Target, a DUF1488 domain-containing protein from Pandoraea: MQIEFPDHRPVFNYEDLTIEFAVVVNGRPIDCAVSAEALEDHFGAHSARADDLLHAFEHGRTDIEALTKQYLSMGLSGPVLLRSGHFRWVREAKRQEARR

Starting minibinder: ESEKVRELRNLQEFDIKMASKLAKNNPLLGVLFLADNSDGVSKEEKEYYVKKAKEQKSPEEIRKVLEEFKEFAKKRMKELEEEIEKEAAKQ

Predicted starting complex, target first:
């Protein structure tokens, strides 16, 4: 499975309150988004304003892309929607694993 | 079926698989993950399963609670999907 993240600017979706970002799997695009709440909770967005969300997305891009890969590695197809609870508990699991 | 229903179904599939993965090492963490990531399940219903899991005395008993919770969440998701499709048909 080849997963690529084209260097395209992410797009704010005002209706869903998400940042949409580009992902290509085996040469085919997959709809991917991260919620405003996740960006506020985990990546430093100060509000749900587009500017704040886009800045937070770029700040968290590495972590967001990593979780997207994890989602796709489970054999799931798109669309992908990453939410706050996804980041919260994956991080908690990694923290507990490190304590073992 | 609508795009919204497909999106919710894909989300649930991920949430259930991830909860199961987390539960291999920490069964309670699997229950907490699912409670935080389950559409169509009320706050009171989420609290019920979290409390039930915390009352168990062994990891295997907690995993059993997780399996019950997964089936409940699937039922609630199906009901939510039906409500969304019914509302869409009114347009």
């Amino acid at each position: 499975m080849q997963i690529e993240f084209p260097d395209h600017r992410p797009v704010f979706n005002y209706e869903d309150l998400t940042i949409e970002f580009a992902v290509v799997v085996n040469g085919r695009p997959i709809d991917c988004a991260v919620s405003a709440e996740a960006l506020e909770d985990h990546f430093g967005a100060h509000s749900a304003r587009a500017d704040d969300l886009l800045h937070a997305f770029e700040h968290g891009r590495t972590d967001i892309e990593a979780l997207t890969k994890q989602y796709l590695s489970m054999g799931l197809s798109g669309p992908v929607l990453l939410r706050s609870g996804h980041f919260r508990w994956v991080r908690e699991a990694k923290r507990q694993e490190a304590r073992r | 079926e609508s795009e919204k229903v497909r999106e919710l179904r894909n989300l649930q599939e991920f949430d259930i698989k991830m909860a199961s993965k987390l539960a291999k090492n920490n069964p309670l963490l699997g229950v907490l993950f699912l409670a935080d990531n389950s559409d169509g399940v009320s706050k009171e219903e989420k609290e019920y399963y979290v409390k039930k899991a915390k009352e168990q005395k062994s990891p295997e008993e907690i995993r059993k609670v997780l399996e019950e919770f997964k089936e409940f969440a699937k039922k609630r998701m199906k009901e939510l999907e039906e409500e969304i499709e019914k509302e869409a048909a009114k347009q």

All structures and binding outcomes described here are computational predictions, and none comes from an experiment.

## Round 1: M18S

Q: What happens when M18, in the binder's first helix, becomes serine?

A: M18S is predicted to be very harmful, so the starting design stays. M18 rests against target Q70, M74 and V90, which serine is probably too short to reach. The variant has no reliable bound model.

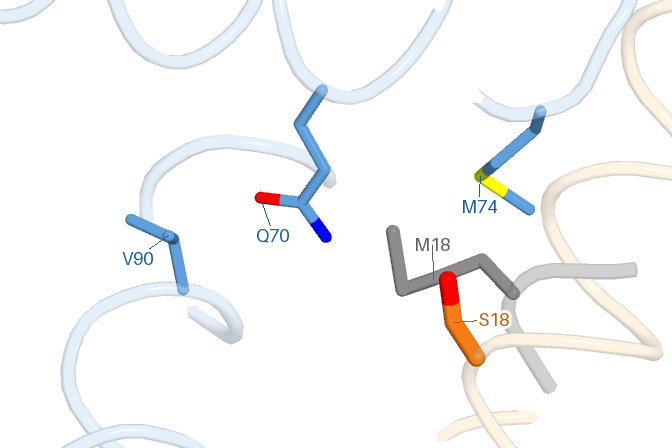
M18S beside target Q70, M74 and V90, with the old side chain in gray, the new one in orange and target residues in blue. These views use one predicted model apiece and draw its polar contacts as dashes; the text counts only contacts that most of the models share.

## Round 2: F14N

Q: How does the binder fare with F14N, one turn earlier in that helix?

A: Predicted affinity decreases sharply, and the mutation is dropped. F14 lies among target Y71, M74, L76 and H86. The variant cannot be placed with confidence, but a small polar amide likely suits this largely hydrophobic patch poorly.

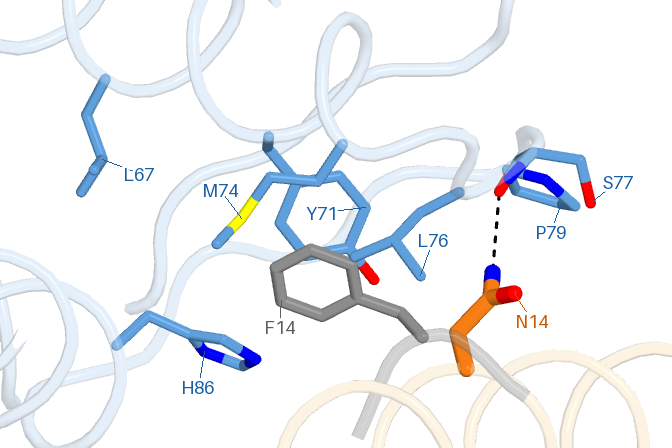
F14N with nearby target residues, including Y71, M74, L76 and H86.

## Round 3: L29I

Q: What does L29I do in the binder's second helix?

A: The variant is predicted to bind much more tightly and becomes the best design so far. Isoleucine keeps leucine's contacts with target W89, E92 and A93 and adds Q96. Branching closer to the backbone may fit this target helix better.

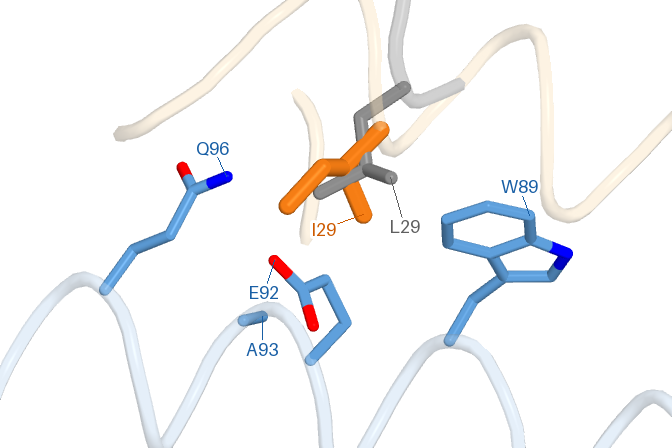
L29I with target W89, E92, A93 and Q96.

## Round 4: K17R+N25M

Q: With I29 in place, what follows from K17R+N25M in the binder's first helix?

A: Predicted affinity decreases, and neither mutation is kept. Arginine, like lysine, touches target M74 and hydrogen-bonds to its backbone. M25 trades the hydrogen bonds of N25 with target E97 and R100 for contact with A93. Binder L22 gains target W89, while binder I29 loses Q96. The missing hydrogen bonds may matter, though neither mutation is tested alone.

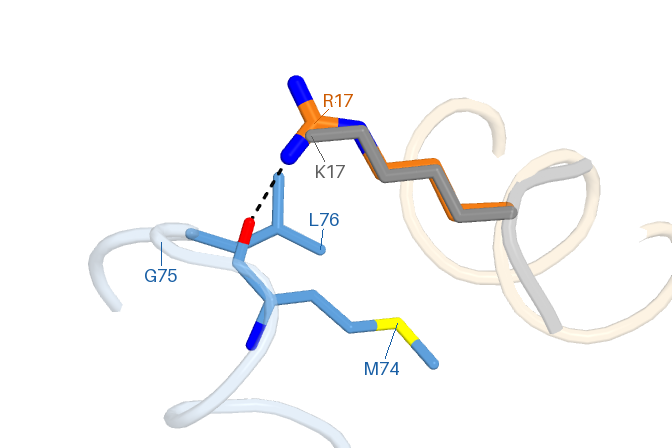
K17R with target M74, G75 and L76.

## Round 5: N26F+L32G

Q: What if N26F, in the binder loop after the first helix, is paired with L32G in the second helix?

A: This is expected to be a far weaker binder and is set aside. F26 replaces a hydrogen bond to target Q96 with packing against A93, Q96, E97 and R100, and binder N25 loses its bond to E97. G32 offers target W89 a backbone hydrogen bond in place of leucine's packing. Uncovering that tryptophan is a plausible cost, but the two effects are not separated.

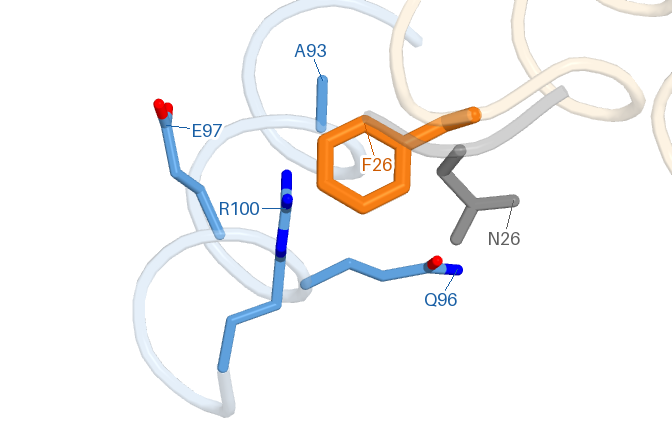
N26F with target A93, Q96, E97 and R100.

## Round 6: M18W+L22W

Q: How do two tryptophans, M18W+L22W, affect the binder's first helix face?

A: The pair is predicted to be severely damaging and is discarded. M18 sits against target Q70, M74 and V90, while L22 only grazes W89, V90 and A93. Two bulky rings may crowd this area, although there is no dependable model of the complex to check.

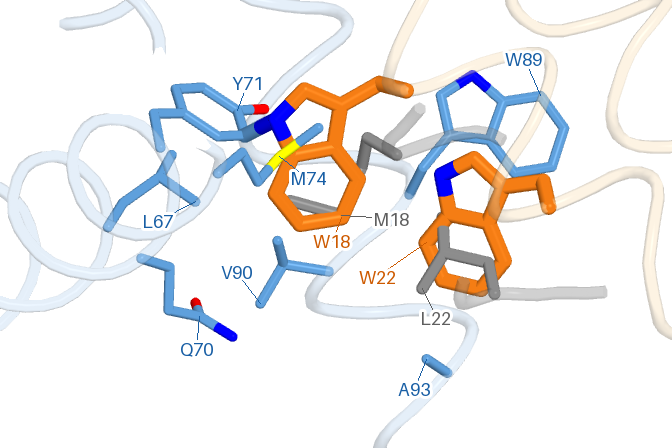
M18W+L22W with target residues including Q70, M74, W89, V90 and A93.

## Round 7: L32V

Q: What is the effect of L32V alone in the binder's second helix?

A: Predicted affinity decreases greatly, so L32 stays. Valine still meets target W89, but binder N25 and N26 lose their hydrogen bonds to target E97 and Q96, and binder I29 loses E92. The shorter side chain may change how this whole stretch sits.

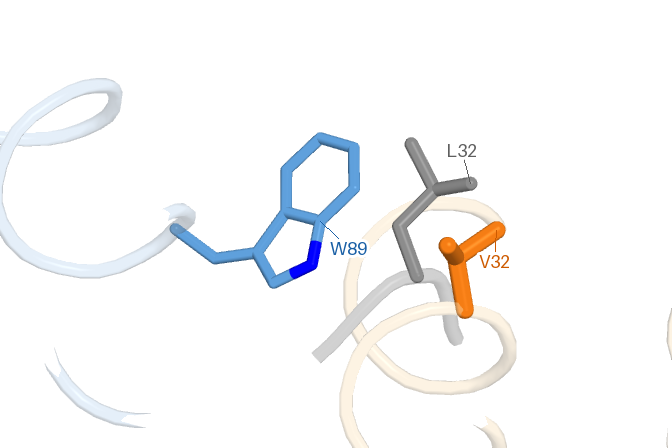
L32V with target W89.

## Round 8: D36Y

Q: Further along the binder's second helix, what does D36Y do?

A: It is predicted to be highly damaging and is not kept. D36 forms a salt bridge with target R88 and both touches and hydrogen-bonds to W89. No trustworthy pose emerges for the variant, but the lost charge and added bulk are likely causes.

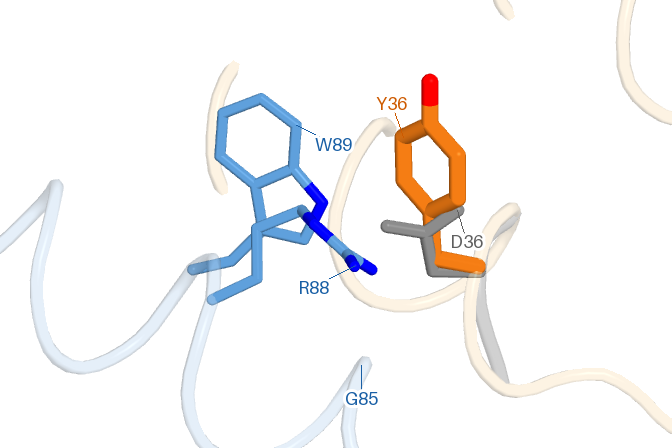
D36Y laid onto the earlier design's pose, with target G85, R88 and W89.

## Round 9: I29W

Q: How does I29W, a larger side chain in the binder's second helix, compare?

A: The variant is predicted to bind far more weakly, and I29 remains. Both side chains contact target W89, E92, A93 and Q96. Binder E7, F14 and L22 gain contacts, but N26 loses its hydrogen bond to target Q96 and D36 its packing against target W89. The big ring may displace its neighbours.

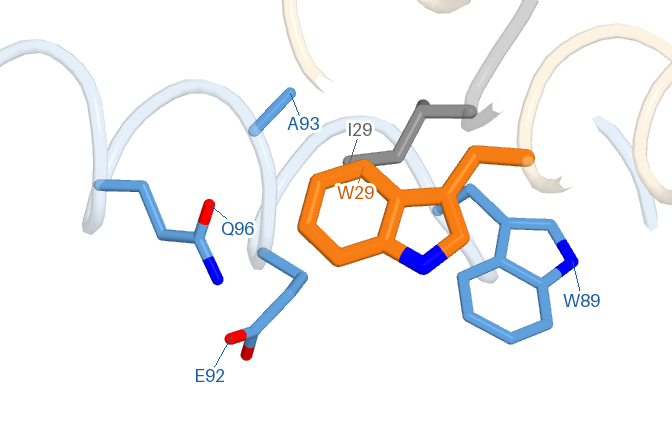
I29W with target W89, E92, A93 and Q96.

## Round 10: N10H

Q: What comes of N10H, early in the binder's first helix?

A: N10H is predicted to be harmful and is dropped. Asparagine only brushes target Y71, G78 and P79, whereas histidine leans on P79 and hydrogen-bonds to its backbone. Binder K17 meanwhile loses its bond to the backbone of target M74, which may outweigh the local gain.

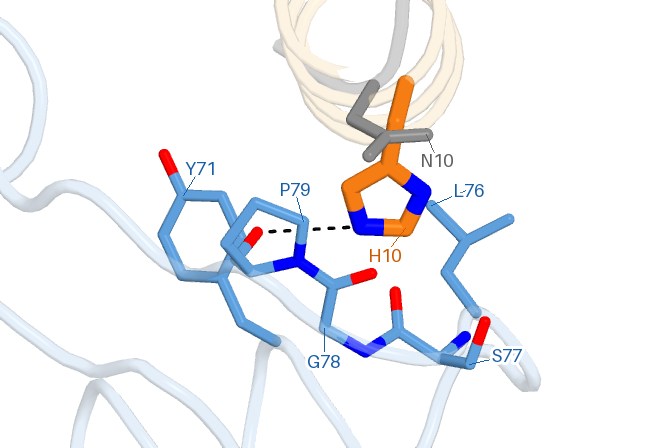
N10H with target Y71, L76, S77, G78 and P79.

## Round 11: L32F

Q: What happens when L32F puts an aromatic ring on the binder's second helix?

A: Predicted affinity decreases, so leucine is retained. Both residues lie against target W89, and the contacts do not explain the difference. Together with the valine result, this suggests a preference for leucine's particular shape.

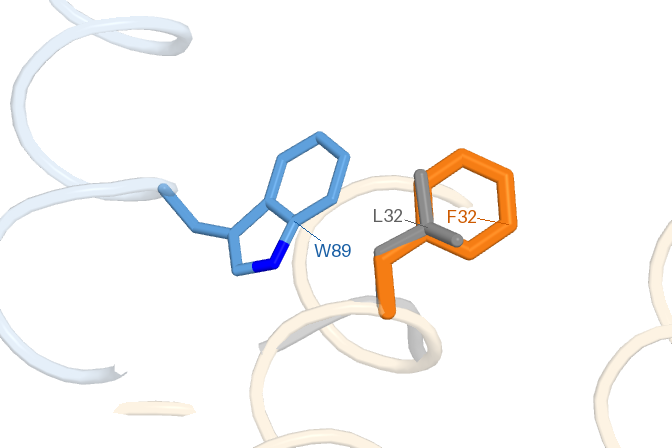
L32F with target W89.

## Round 12: L11D+F14V

Q: How does the binder respond to L11D+F14V in its first helix?

A: It is predicted to bind more weakly, and the pair is left behind. L11 contacts target L81, while D11 merely skims P79. V14 keeps target Y71 and L76 but loses M74 and H86. Binder D15, M18 and L22 gain contacts as E13 and K17 lose some. Reduced hydrophobic cover may be responsible, from either mutation or both.

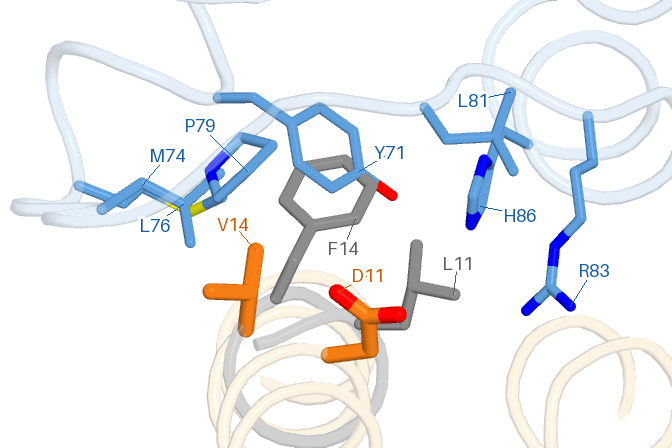
L11D+F14V with target residues including Y71, M74, L76, P79 and L81.

## Round 13: M18F+F33H

Q: What results from M18F+F33H, one mutation in each of the binder's first two helices?

A: A much weaker binder is expected, and neither mutation is adopted. M18 meets target Q70, M74 and V90, and F33 meets H86 and W89. A rigid ring at 18 or a more polar one at 33 could disturb this packing, but the bound arrangement is too uncertain to tell.

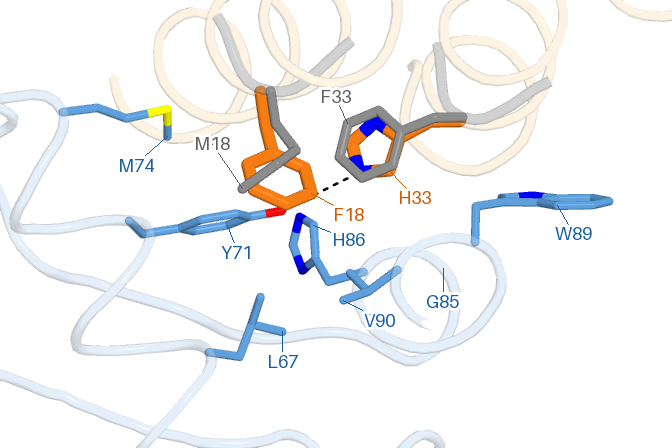
M18F+F33H with target residues including M74, H86, W89 and V90.

## Round 14: L11H

Q: What does L11H do in the binder's first helix?

A: L11H is predicted to be advantageous and joins L29I in the best design so far. Histidine preserves leucine's contact with target L81. Further away, binder D36 gains packing against target G85, and the backbone of binder N37 gains a hydrogen bond to target R83. The benefit may come from a small shift in how the binder sits.

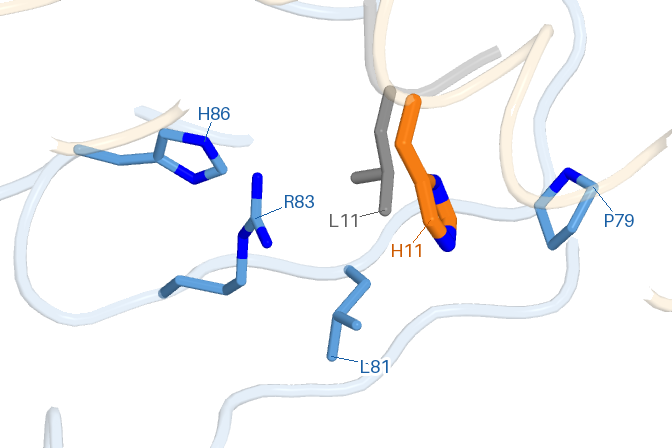
L11H with target P79, L81, R83 and H86.

## Round 15: L22A+N37M

Q: What about L22A+N37M, in the binder's first helix and the loop after its second?

A: The pair is predicted to be harmful and is not carried forward. Position 22 has little contact with the target either way. M37 stays against target G85 and H86 and adds packing against R83, but loses asparagine's hydrogen bonds to H86 and the G85 backbone. Contacts also shift around binder N10, H11 and F14. The lost amide is a possible cause, though L22A may contribute.

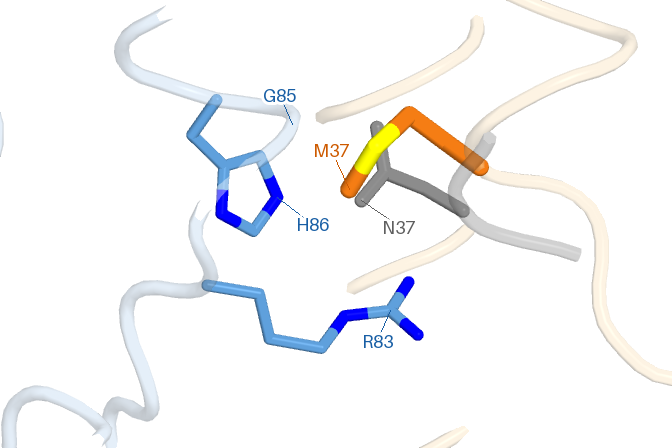
N37M with target R83, G85 and H86.

## Round 16: F14V

Q: With H11 in the binder, how does F14V fare alone?

A: It is predicted to be tolerated, with affinity about unchanged, so the best design so far keeps F14. Valine retains target Y71, M74 and L76 and swaps H86 for G75. Binder N10 changes hydrogen-bond partners, and E13 loses target L76. Given F14N, hydrophobic character seems to matter more here than a ring.

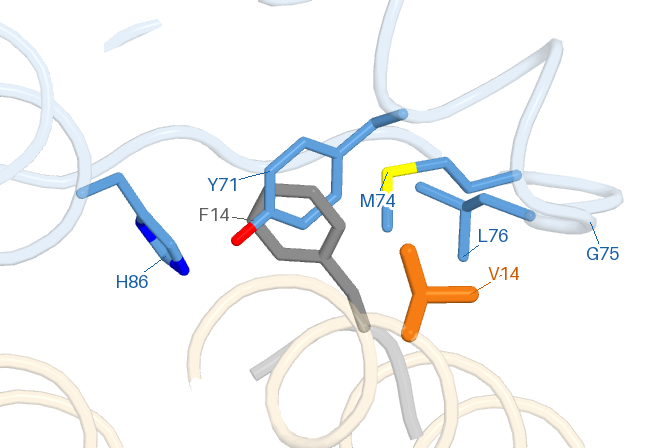
F14V with target Y71, M74, G75, L76 and H86.

## Round 17: F14I+N26F

Q: What happens with F14I+N26F, in the binder's first helix and the following loop?

A: Predicted affinity increases, and both mutations enter the best design so far. I14 keeps target Y71, M74 and L76 and exchanges H86 for G75. Where N26 hardly reaches target Q96, F26 spreads across A93, Q96, E97 and R100. Binder H11 gains target Y71, L76 and V80, while binder N10 and E13 lose contacts. Broader packing may explain the gain, but neither mutation can take sole credit.

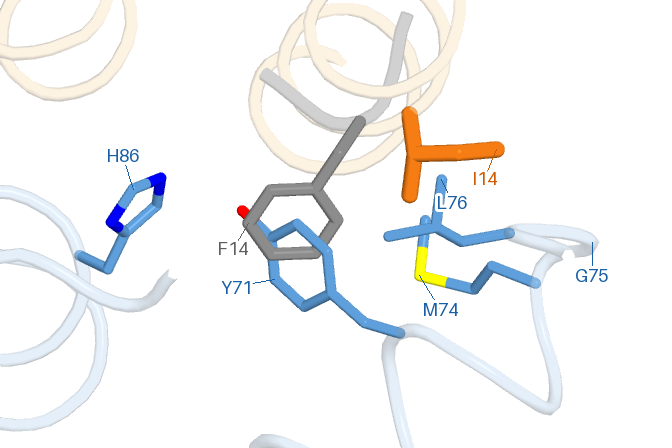
F14I with target Y71, M74, G75, L76 and H86.

## Round 18: H11R

Q: What is the effect of H11R in the binder's first helix?

A: The variant is predicted to bind more weakly, so H11 stays. Histidine nestles among target Y71, L76, V80 and L81 and hydrogen-bonds to the L81 backbone. Arginine keeps only the packing against L81, and binder I14 loses target M74 and G75. A long, charged side chain probably fits this site less well than a compact ring.

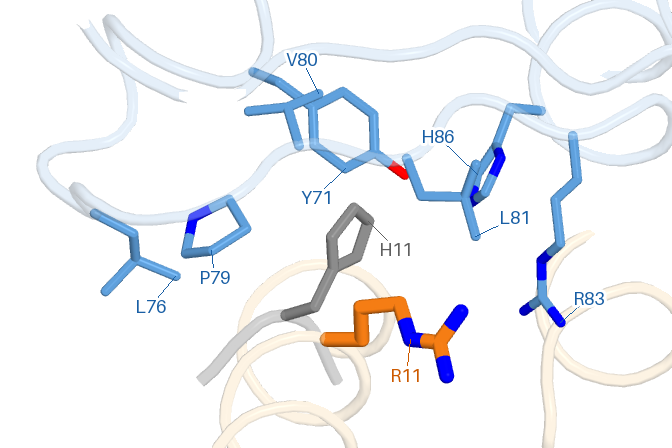
H11R with target residues including Y71, L76, V80 and L81.

## What the predictions favor

The best design overall carries L11H+F14I+N26F+L29I and is predicted to bind much more tightly than the start, with a confidently modelled interface.

Its sequence: ESEKVRELRNHQEIDIKMASKLAKNFPLIGVLFLADNSDGVSKEEKEYYVKKAKEQKSPEEIRKVLEEFKEFAKKRMKELEEEIEKEAAKQ

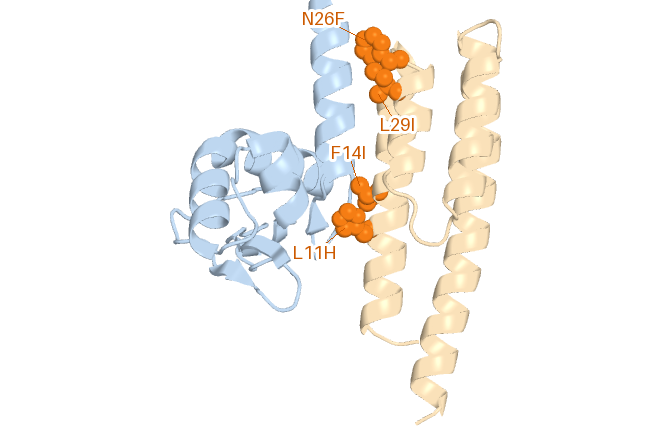
The final complex, with the target in pale blue, the binder in pale orange and the side chains that differ from the start as orange spheres.

Around target Y71, M74, L76 and L81, the predictions favor compact side chains on the binder's first helix. Histidine does best of those tried at 11, ahead of leucine and arginine. Position 14 appears to need a hydrophobic residue, with phenylalanine, valine and isoleucine each accommodated in some setting and asparagine strongly disfavored. Methionine is preferred at 18, where serine fares badly, as do aromatic rings tried alongside other mutations.

Along the target helix bearing W89, the predictions favor binder I29 and L32, and shape seems to count as much as hydrophobicity. Binder F33 covers target H86 and W89, and binder F26 covers A93, Q96, E97 and R100, although neither position is tested alone.

Polar contacts complete the modelled interface. Binder D36 and D39 pair with target R88 and R83, binder D15 hydrogen-bonds to target Y71 and H86, and binder N37 bonds to the target's G85 backbone. The predictions favor keeping these partners, and they argue against tyrosine at 36, tryptophan at 29, and either shrinking or enlarging the leucine at 32.